# Fitting a minibinder to a helix and a strand edge

A site built from a helix and the edge of a β-strand poses two chemical problems at once. The strand presents backbone groups that can pair only with a well-aligned partner, while the helix presents a mixture of nonpolar, polar and charged side chains. The target here, a DUF4878 domain-containing protein from Flavobacteriaceae, sets both problems for a 71-residue minibinder. All structures and binding outcomes below come from a predictive model, not from experiment.

Target sequence: MKNLIMILLVVLSVSCNGQDNNMKDTPIVTVIKLQSSEALLNFDEAKKYIDVEKVFGENPESKKSPQEEWKEMVTFFYNLGDNKKFTNQFKYFNYNITETIDVSNAKVKFAAINQDSHIKEIIYSLDKIKDRWKVTNIQYVN

Starting binder: EEEEEEDESPYLVYYLDKETNTIQMSSVMIDKDATDEEVIEAAQENGLEVKGPGEVIIVRGDNFVVIEIEK

In silico complex, binder last:
């Protein structure tokens, strides 16, 4: 492997302009698509990868729908950064990842490598719904 | 000149390292027409360490591009 960037460009040049973005439909990929779409405030894309009703559930005392709560939370985190980047607080963090699949249920766990993190683990639970993975629960572990 | 960024776009770059089972995440603001190579170079300048076999995922808007890395 010579220059990694040069080798990537040669491979991409052969197939890049025609390459379909349809990555493997795995739990890890689903989480990445969700996180990145949220970080870019692309809710039309993000909604493909999360069951918002399950993750946010209805609060009997809330006047907001789960969809409104989801969008407010995502927008709130986006604005905490430099108003441009939701993922800025995770920039340069390395995570150990673990993917566990049991037929139609899965978990993707991100474990912080850096001891400075207030959040030690992030655990995404996913269900396979209509042949596609969707996030149905998110847990933060201190 | 500080607010003439109409020609720049955010990119999110993920690197999944298959040898260590780790993920790195970075973001860059560069030319909206940047090539995948330019995006990866910018992410590496921001600290992304692509050192082994794995996958790089570039996200711009709703466009996801996967690049396989060989060591």
């Amino acid at each position: 492997m010579k220059n990694l960037i040069m080798i990537l460009l040669v491979v991409l040049s052969v197939s890049c302009n025609g390459q379909d973005n349809n990555m493997k439909d795995t739990p890890i990929v689903t989480v990445i698509k969700l996180q990145s779409s949220e970080a870019l405030l692309n809710f039309d894309e993000a909604k493909k990868y999360i069951d918002v009703e399950k993750v946010f559930g209805e609060n009997p005392e809330s006047k907001k729908s789960p969809q409104e709560e989801w969008k407010e939370m995502v927008t709130f985190f986006y604005n905490l950064g430099d108003n441009k980047k939701f993922t800025n607080q995770f920039k340069y963090f390395n995570y150990n990842i673990t993917e566990t699949i049991d037929v139609s249920n899965a978990k993707v766990k991100f474990a912080a490598i850096n001891q400075d993190s207030h959040i030690k683990e992030i655990i995404y639970s996913l269900d396979k719904i209509k042949d596609r993975w969707k996030v149905t629960n998110i847990q933060y572990v201190n | 000149e500080e607010e003439e960024e109409e020609d720049e776009s955010p990119y999110l770059v993920y690197y999944l390292d298959k040898e260590t089972n780790t993920i790195q995440m970075s973001s860059v603001m560069i030319d909206k027409d940047a090539t995948d190579e330019e995006v990866i170079e910018a992410a590496q300048e921001n600290g992304l360490e692509v050192k082994g076999p794995g996958e790089v995922i570039i996200v711009r808007g709703d466009n996801f591009v996967v690049i396989e890395i060989e060591k």

At the start, the binder's second strand pairs with the target's backbone at Y95 and I97. Its first and third strands lie against the target helix bearing I32, S36 and L40, and its fourth reaches target M23, K33 and E45. Each trial is compared with the parent, the best design up to that point. Residues belong to the binder unless assigned to the target.

## The strand edge and the flanks of the sheet

Trial 1 makes the replacement N21K, and the design ranks lower. N21, in the second strand, forms a hydrogen bond from its backbone to that of target I97. Lysine preserves this bond, although the binder settles differently, so the strand pairing does not explain the loss.

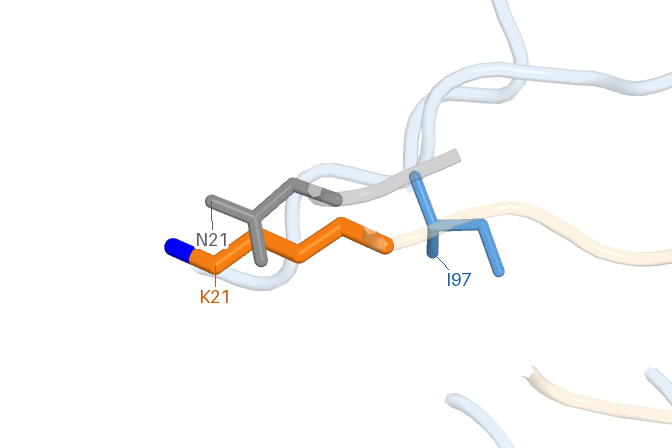
N21K beside target I97, with the old side chain in gray, the new one in orange and target residues in blue. The close-ups each come from a single predicted structure, whose polar contacts are dashed; some don't hold up in repeat predictions, and the text doesn't count them.

With V59F and I69M in trial 2, predicted binding is weaker. V59, in the third strand, rests against target S36, and phenylalanine extends to S37 and L40 as well. Position 69 stays clear of the target. The binder moves, bringing Y14 into a hydrogen bond with target S36 and F64 against the same serine. The added contacts bring no benefit, perhaps because the ring displaces the sheet, though the two replacements cannot be separated.

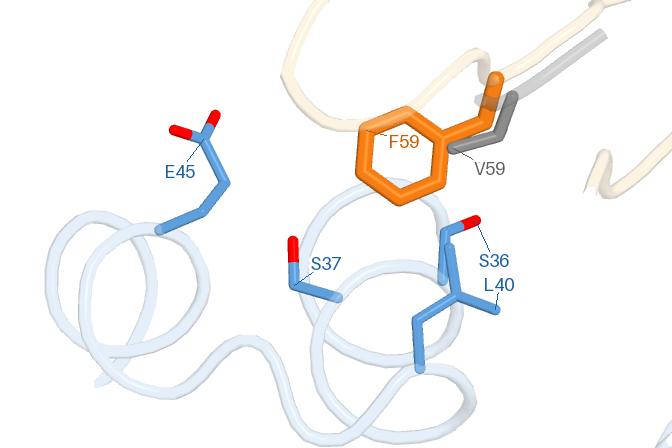
V59F with target S36, S37, L40 and E45.

Trial 3 combines L16N and E37Q and ranks worse. The model cannot place this variant reliably. In the parent, L16 of the first strand covers target I32, while E37, in the binder's helix, has no lasting contact. Setting a polar amide against isoleucine is the likelier cause, but this is an inference.

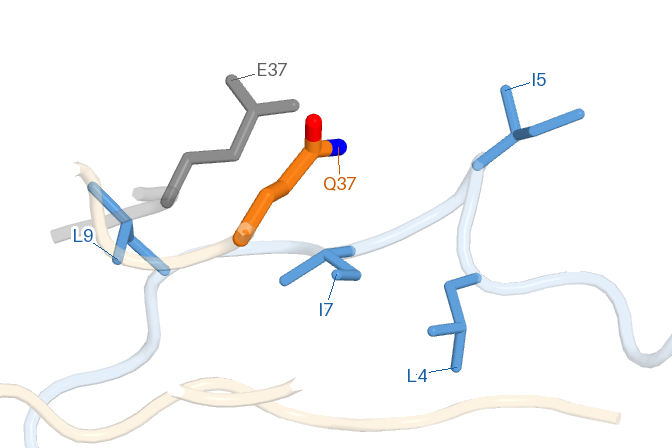
E37Q with target L4, I5, I7 and L9.

E41R and V65N, in trial 4, leave predicted binding essentially unchanged. Neither position engages the target in the parent. Now R41, in the helix, meets target I7, and N65, in the fourth strand, hydrogen-bonds to the backbone of target G18. I67 also reaches target V14. These contacts all involve the target's N-terminal stretch, outside the main site, and appear to add little. The parent is retained.

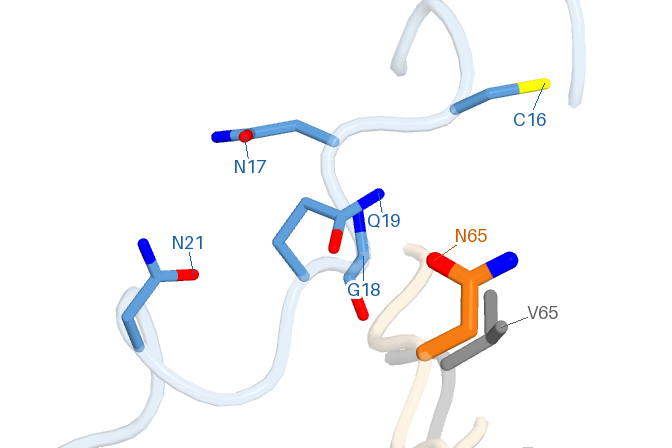
V65N with target C16, N17, G18, Q19 and N21.

## The central face and its margins

Trial 5 introduces I23V and I67K, and the variant is less likely to bind, by the model. I23 bridges both parts of the site: its backbone pairs with target Y95, and its side chain sits among target I32, Y95, I97 and F110. Valine, one carbon shorter, keeps everything except the contact with I32. That gap may account for the loss, although K67, which like I67 makes no persistent contact, could also contribute.

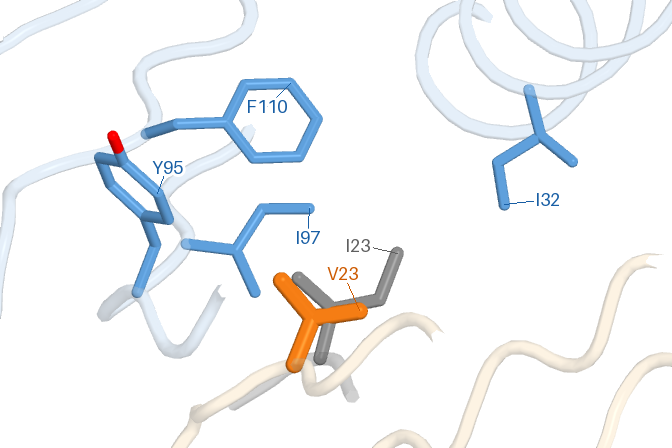
I23V with target I32, Y95, I97 and F110.

L12Y, in trial 6, reduces predicted binding. L12, in the first strand, lies across target S36 and L40. Tyrosine leaves S36 and lies against A39 and L40, and the binder shifts so that L16 reaches target I28. The long, flat ring probably fits this stretch of helix less well than a compact leucine.

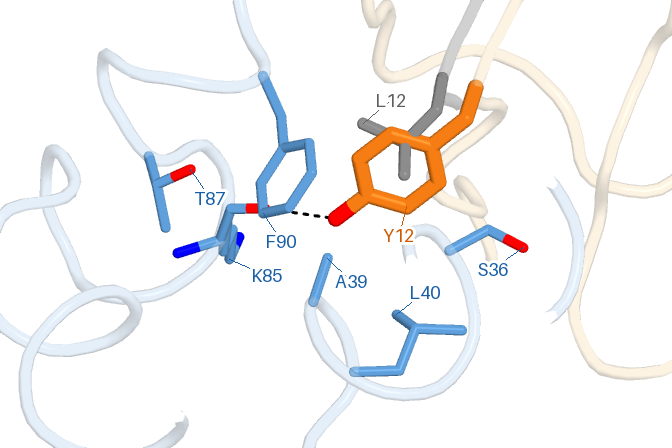
L12Y with target S36, A39, L40, K85, T87 and F90.

In trial 7, R60L ranks lower. Neither arginine nor leucine at this third-strand position holds a contact with the target. The binder's placement changes, but the contacts offer no explanation.

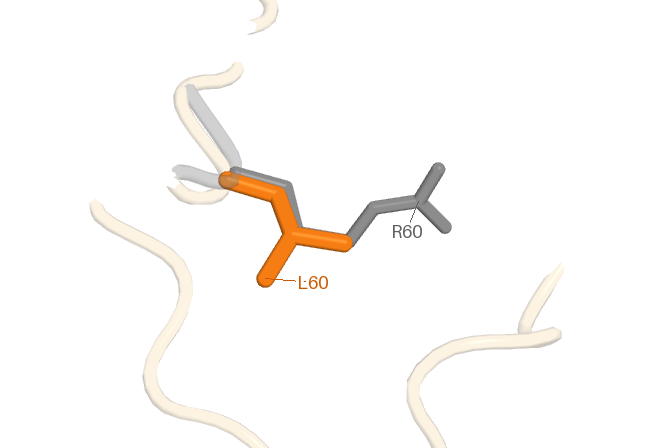
R60L, with no target residue near enough to be drawn.

Trial 8 pairs T22H with Q24Y and ranks far worse. In the parent, T22 lies against target Y95 and N96, and Q24 only grazes target F93 and N94. The variant has no dependable modelled arrangement. Aromatic rings on either side of I23 may crowd the paired strands, and the loss of threonine, which favors β-structure, may also matter.

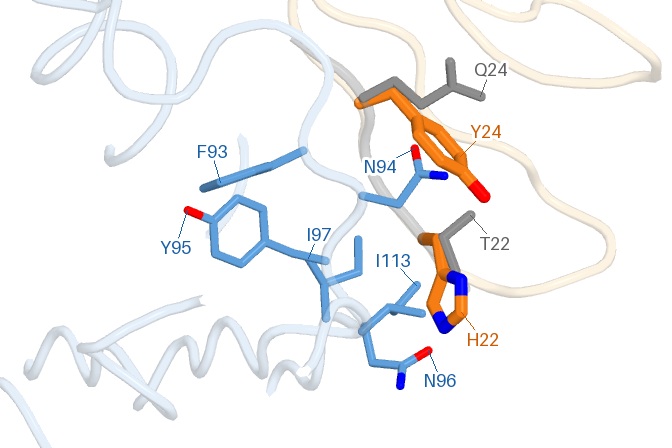
T22H and Q24Y laid onto the parent's pose, with target F93, N94, Y95, N96, I97 and I113.

## The far end of the target helix

Trial 9 makes the replacement D62S, and predicted binding is improved. D62, in the loop between the third and fourth strands, holds its carboxylate close to that of target E45. Serine removes this like-charge pairing and forms hydrogen bonds with target N42 and E45. The binder adjusts, and M29 meets target F86. Exchanging repulsion for hydrogen bonding plausibly explains the gain, and this design becomes the parent.

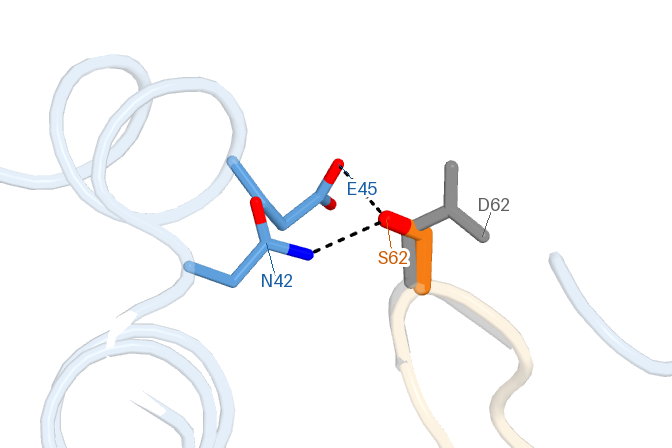
D62S with target N42 and E45.

P10T and V50I together rank higher in trial 10. P10, in the first strand, touches target L40 and F86 in the parent. Threonine keeps only L40, and M29 also leaves F86 as the binder moves. Loop position 50 remains off the interface. The contacts do not explain the gain; threonine may suit a strand better than proline does, but neither replacement is tested alone. Both are carried forward.

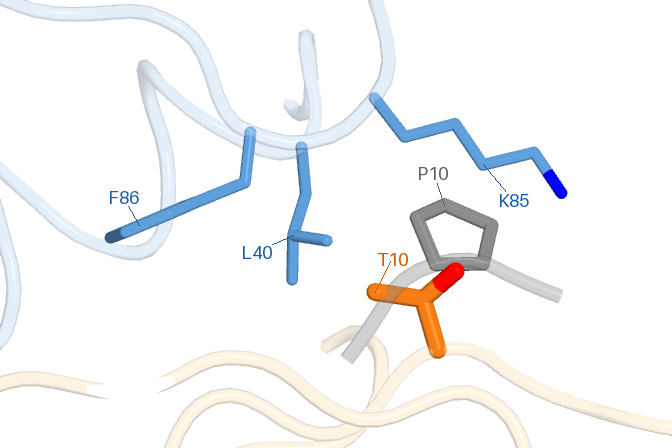
P10T with target L40, K85 and F86.

## The pocket between helix and strand

Trial 11 combines L12M and I23F, and predicted binding is much weaker. The parent's L12 contacts target S36, L40 and F86, and its I23 occupies the pocket lined by target I32, Y95, I97 and F110. The model finds no trustworthy placement for the variant. Both new residues are nonpolar, so shape is the likely problem: phenylalanine may overfill the pocket, or flexible methionine may seat poorly on the helix.

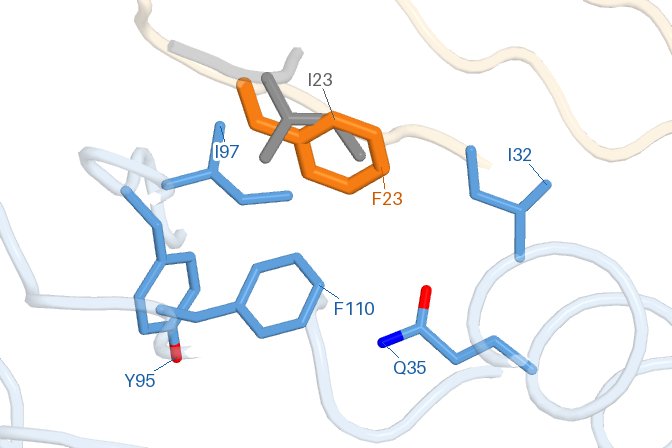
I23F with target I32, Q35, Y95, I97 and F110.

I23A alone, in trial 12, ranks far lower. Alanine gives up target I32, Y95 and F110, retaining only I97, and its backbone hydrogen bond moves from Y95 to I97. The disturbance spreads: L12 loses target L40, Y14 loses S36 and L16 loses I32. New contacts of T10 with target F86 and F64 with target I32 do not compensate. Isoleucine thus appears both to fill the pocket and to hold the sheet in register.

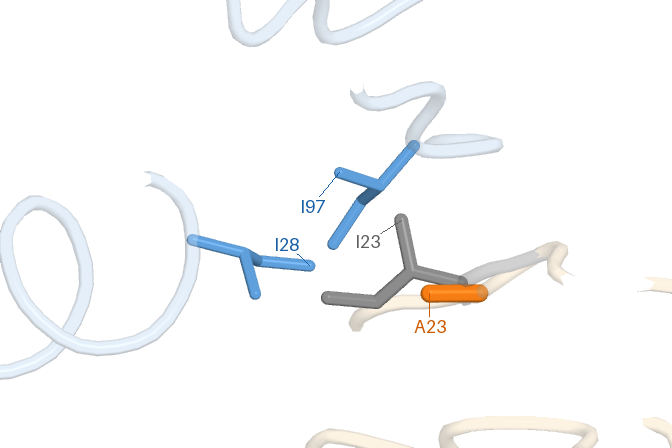
I23A with target I28 and I97, the parent binder laid onto the new pose.

## The fourth strand and the loop before it

With E5D and V66F in trial 13, the design is more likely to bind, by the model. Position 5, near the binder's N-terminus, has no stable contact before or after. V66 touches target M23, whereas phenylalanine lies against target K24 and V29, and in the adjusted complex I57 and F64 also leave M23. A ring can cover both a valine and the aliphatic stem of a lysine, making F66 the more plausible source of the gain, though it is not isolated. Both replacements enter the parent.

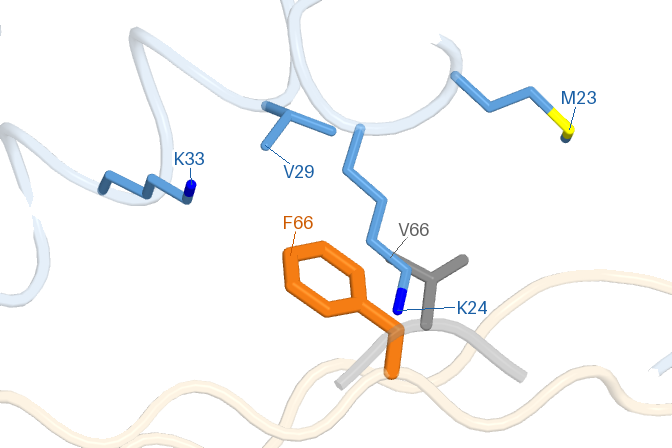
V66F with target M23, K24, V29 and K33.

Trial 14 tests S62T, which ranks worse. Threonine still touches target E45 but loses the hydrogen bonds that serine makes to N42 and E45. Its extra methyl group may keep the hydroxyl from turning toward them. A neutral hydroxyl side chain apparently needs the proper geometry as well.

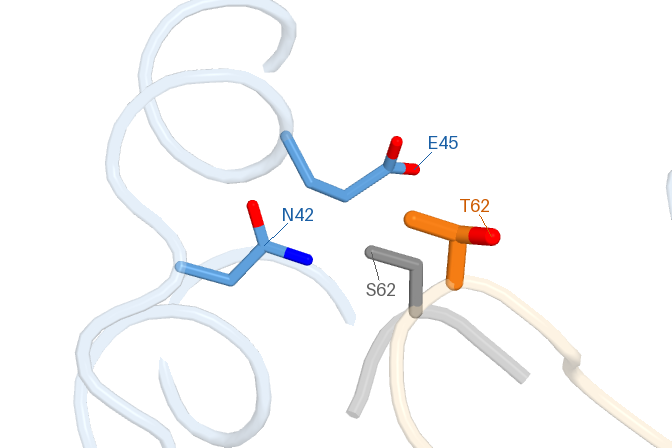
S62T with target N42 and E45.

## Across the face of the sheet

In trial 15, L16K greatly reduces predicted binding. Leucine covers target I32, whereas lysine finds no lasting partner, and the displaced binder loses the contact between T10 and target L40. Together with the asparagine variant of trial 3, this suggests that position 16 needs a nonpolar side chain.

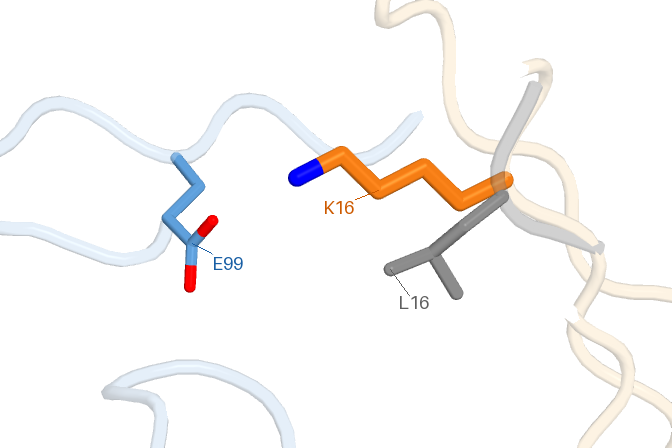
L16K with target E99, the parent binder laid onto the new pose.

D36P and V59A, in trial 16, rank lower. Position 36, in the binder's helix, is away from the target with either residue. V59 rests on target S36, but alanine only brushes S36 and L40. The binder shifts, with E37 meeting target V10 and I67 meeting target S13. Either the looser fit at 59 or proline's backbone constraint could be responsible.

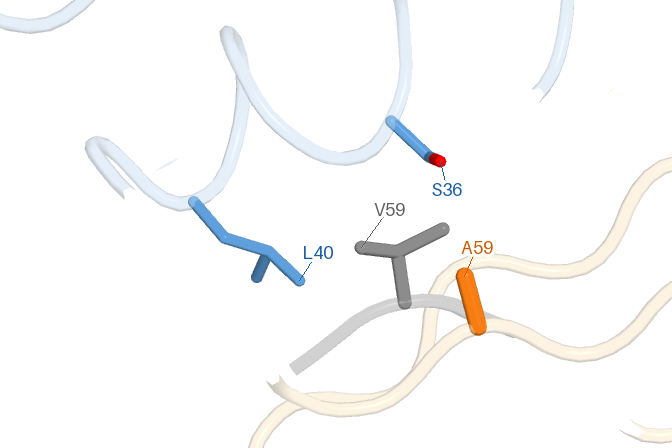
V59A with target S36 and L40.

Trial 17 makes the single replacement V59S, and predicted binding is weaker. Like alanine, serine scarcely reaches target S36 and L40, and the binder again moves. Valine's branched, nonpolar side chain probably fills this space better and may also steady the strand.

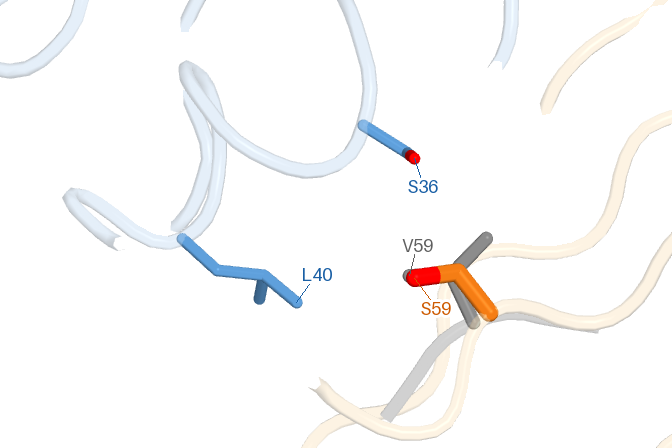
V59S with target S36 and L40.

M25E ranks worse in trial 18. M25, in the second strand, lies against the ring of target F90. Glutamate makes only glancing contact with target N88, F90 and K91, and T10 slips off target L40 as the binder shifts. A carboxylate is likely a poor substitute for methionine beside an aromatic ring, even with a lysine nearby.

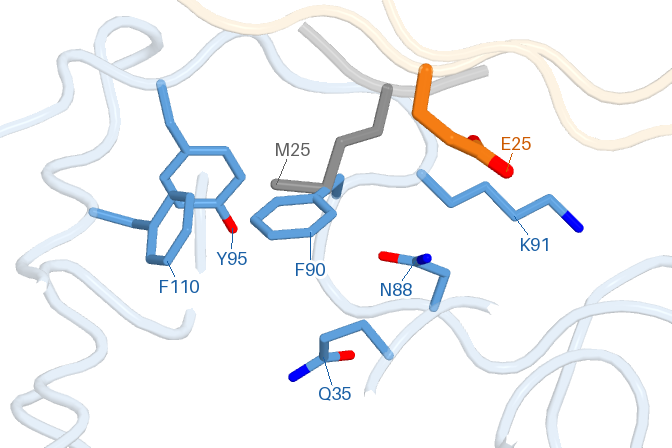
M25E with target Q35, N88, F90, K91, Y95 and F110.

Trial 19 combines Y14W with V59A and ranks about level with the parent. Y14, in the first strand, lies over target I32 and S36 and hydrogen-bonds to the backbone of S36. Tryptophan covers I32 and Q35 and also forms a hydrogen bond with S36. A59 again makes only light contact with target S36 and L40, while M29 reaches target K84 in the shifted complex. The larger ring may offset the smaller residue at 59, but neither is tested alone. The parent stays.

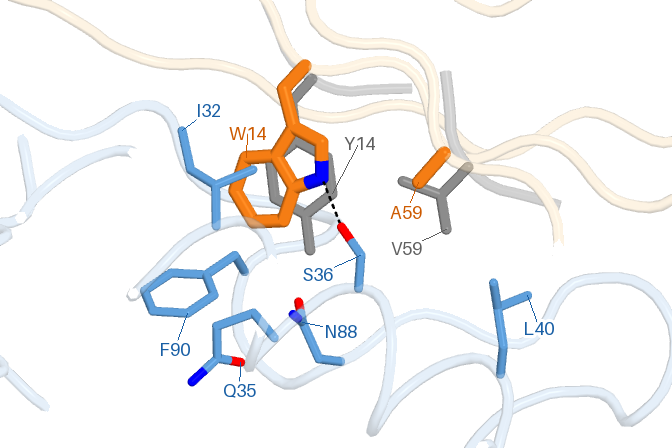
Y14W and V59A with target I32, Q35, S36, L40, N88 and F90.

## The assembled interface

The best design is that of trial 13, carrying E5D, P10T, V50I, D62S and V66F. It ranks far higher than the starting binder, and the model is confident of its interface.

Final binder: EEEEDEDESTYLVYYLDKETNTIQMSSVMIDKDATDEEVIEAAQENGLEIKGPGEVIIVRGSNFVFIEIEK

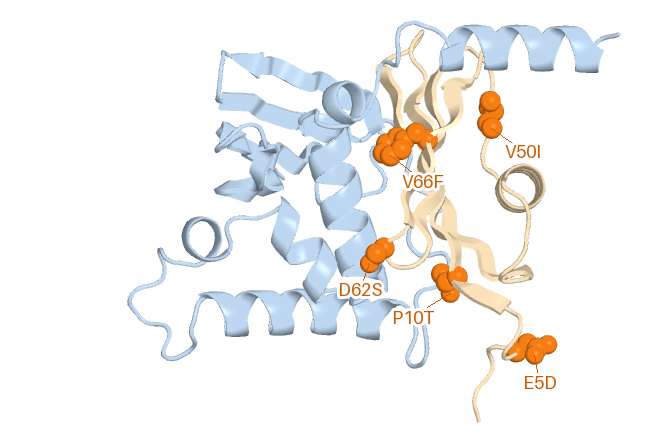
The final complex, with the target in pale blue, the binder in pale orange and side chains that differ from the start as orange spheres.

The predictions favor a binder whose second strand pairs with target Y95 and I97 and places an isoleucine, I23, in the pocket they form with I32 and F110. Around it they favor nonpolar side chains of matched size: L16 on target I32, L12 on S36 and L40, V59 on S36, and M25 on F90. Position 14 suits an aromatic residue able to hydrogen-bond with target S36. At the margins, the preferred design has a small neutral hydrogen-bonding residue, S62, beside target N42 and E45. It also has F66 against target K24 and V29 and T10 against L40, though each of these arrives with a second replacement.

The same predictions argue against an acid facing target E45, charges at 16 or 25, a shortened side chain at 23, and probably bulky rings at 12, 22 to 24, or 59. Extra contacts with the target's N-terminal stretch bring no evident gain. What the model rewards is a close fit across the helix and strand edge that leaves the backbone pairing in register.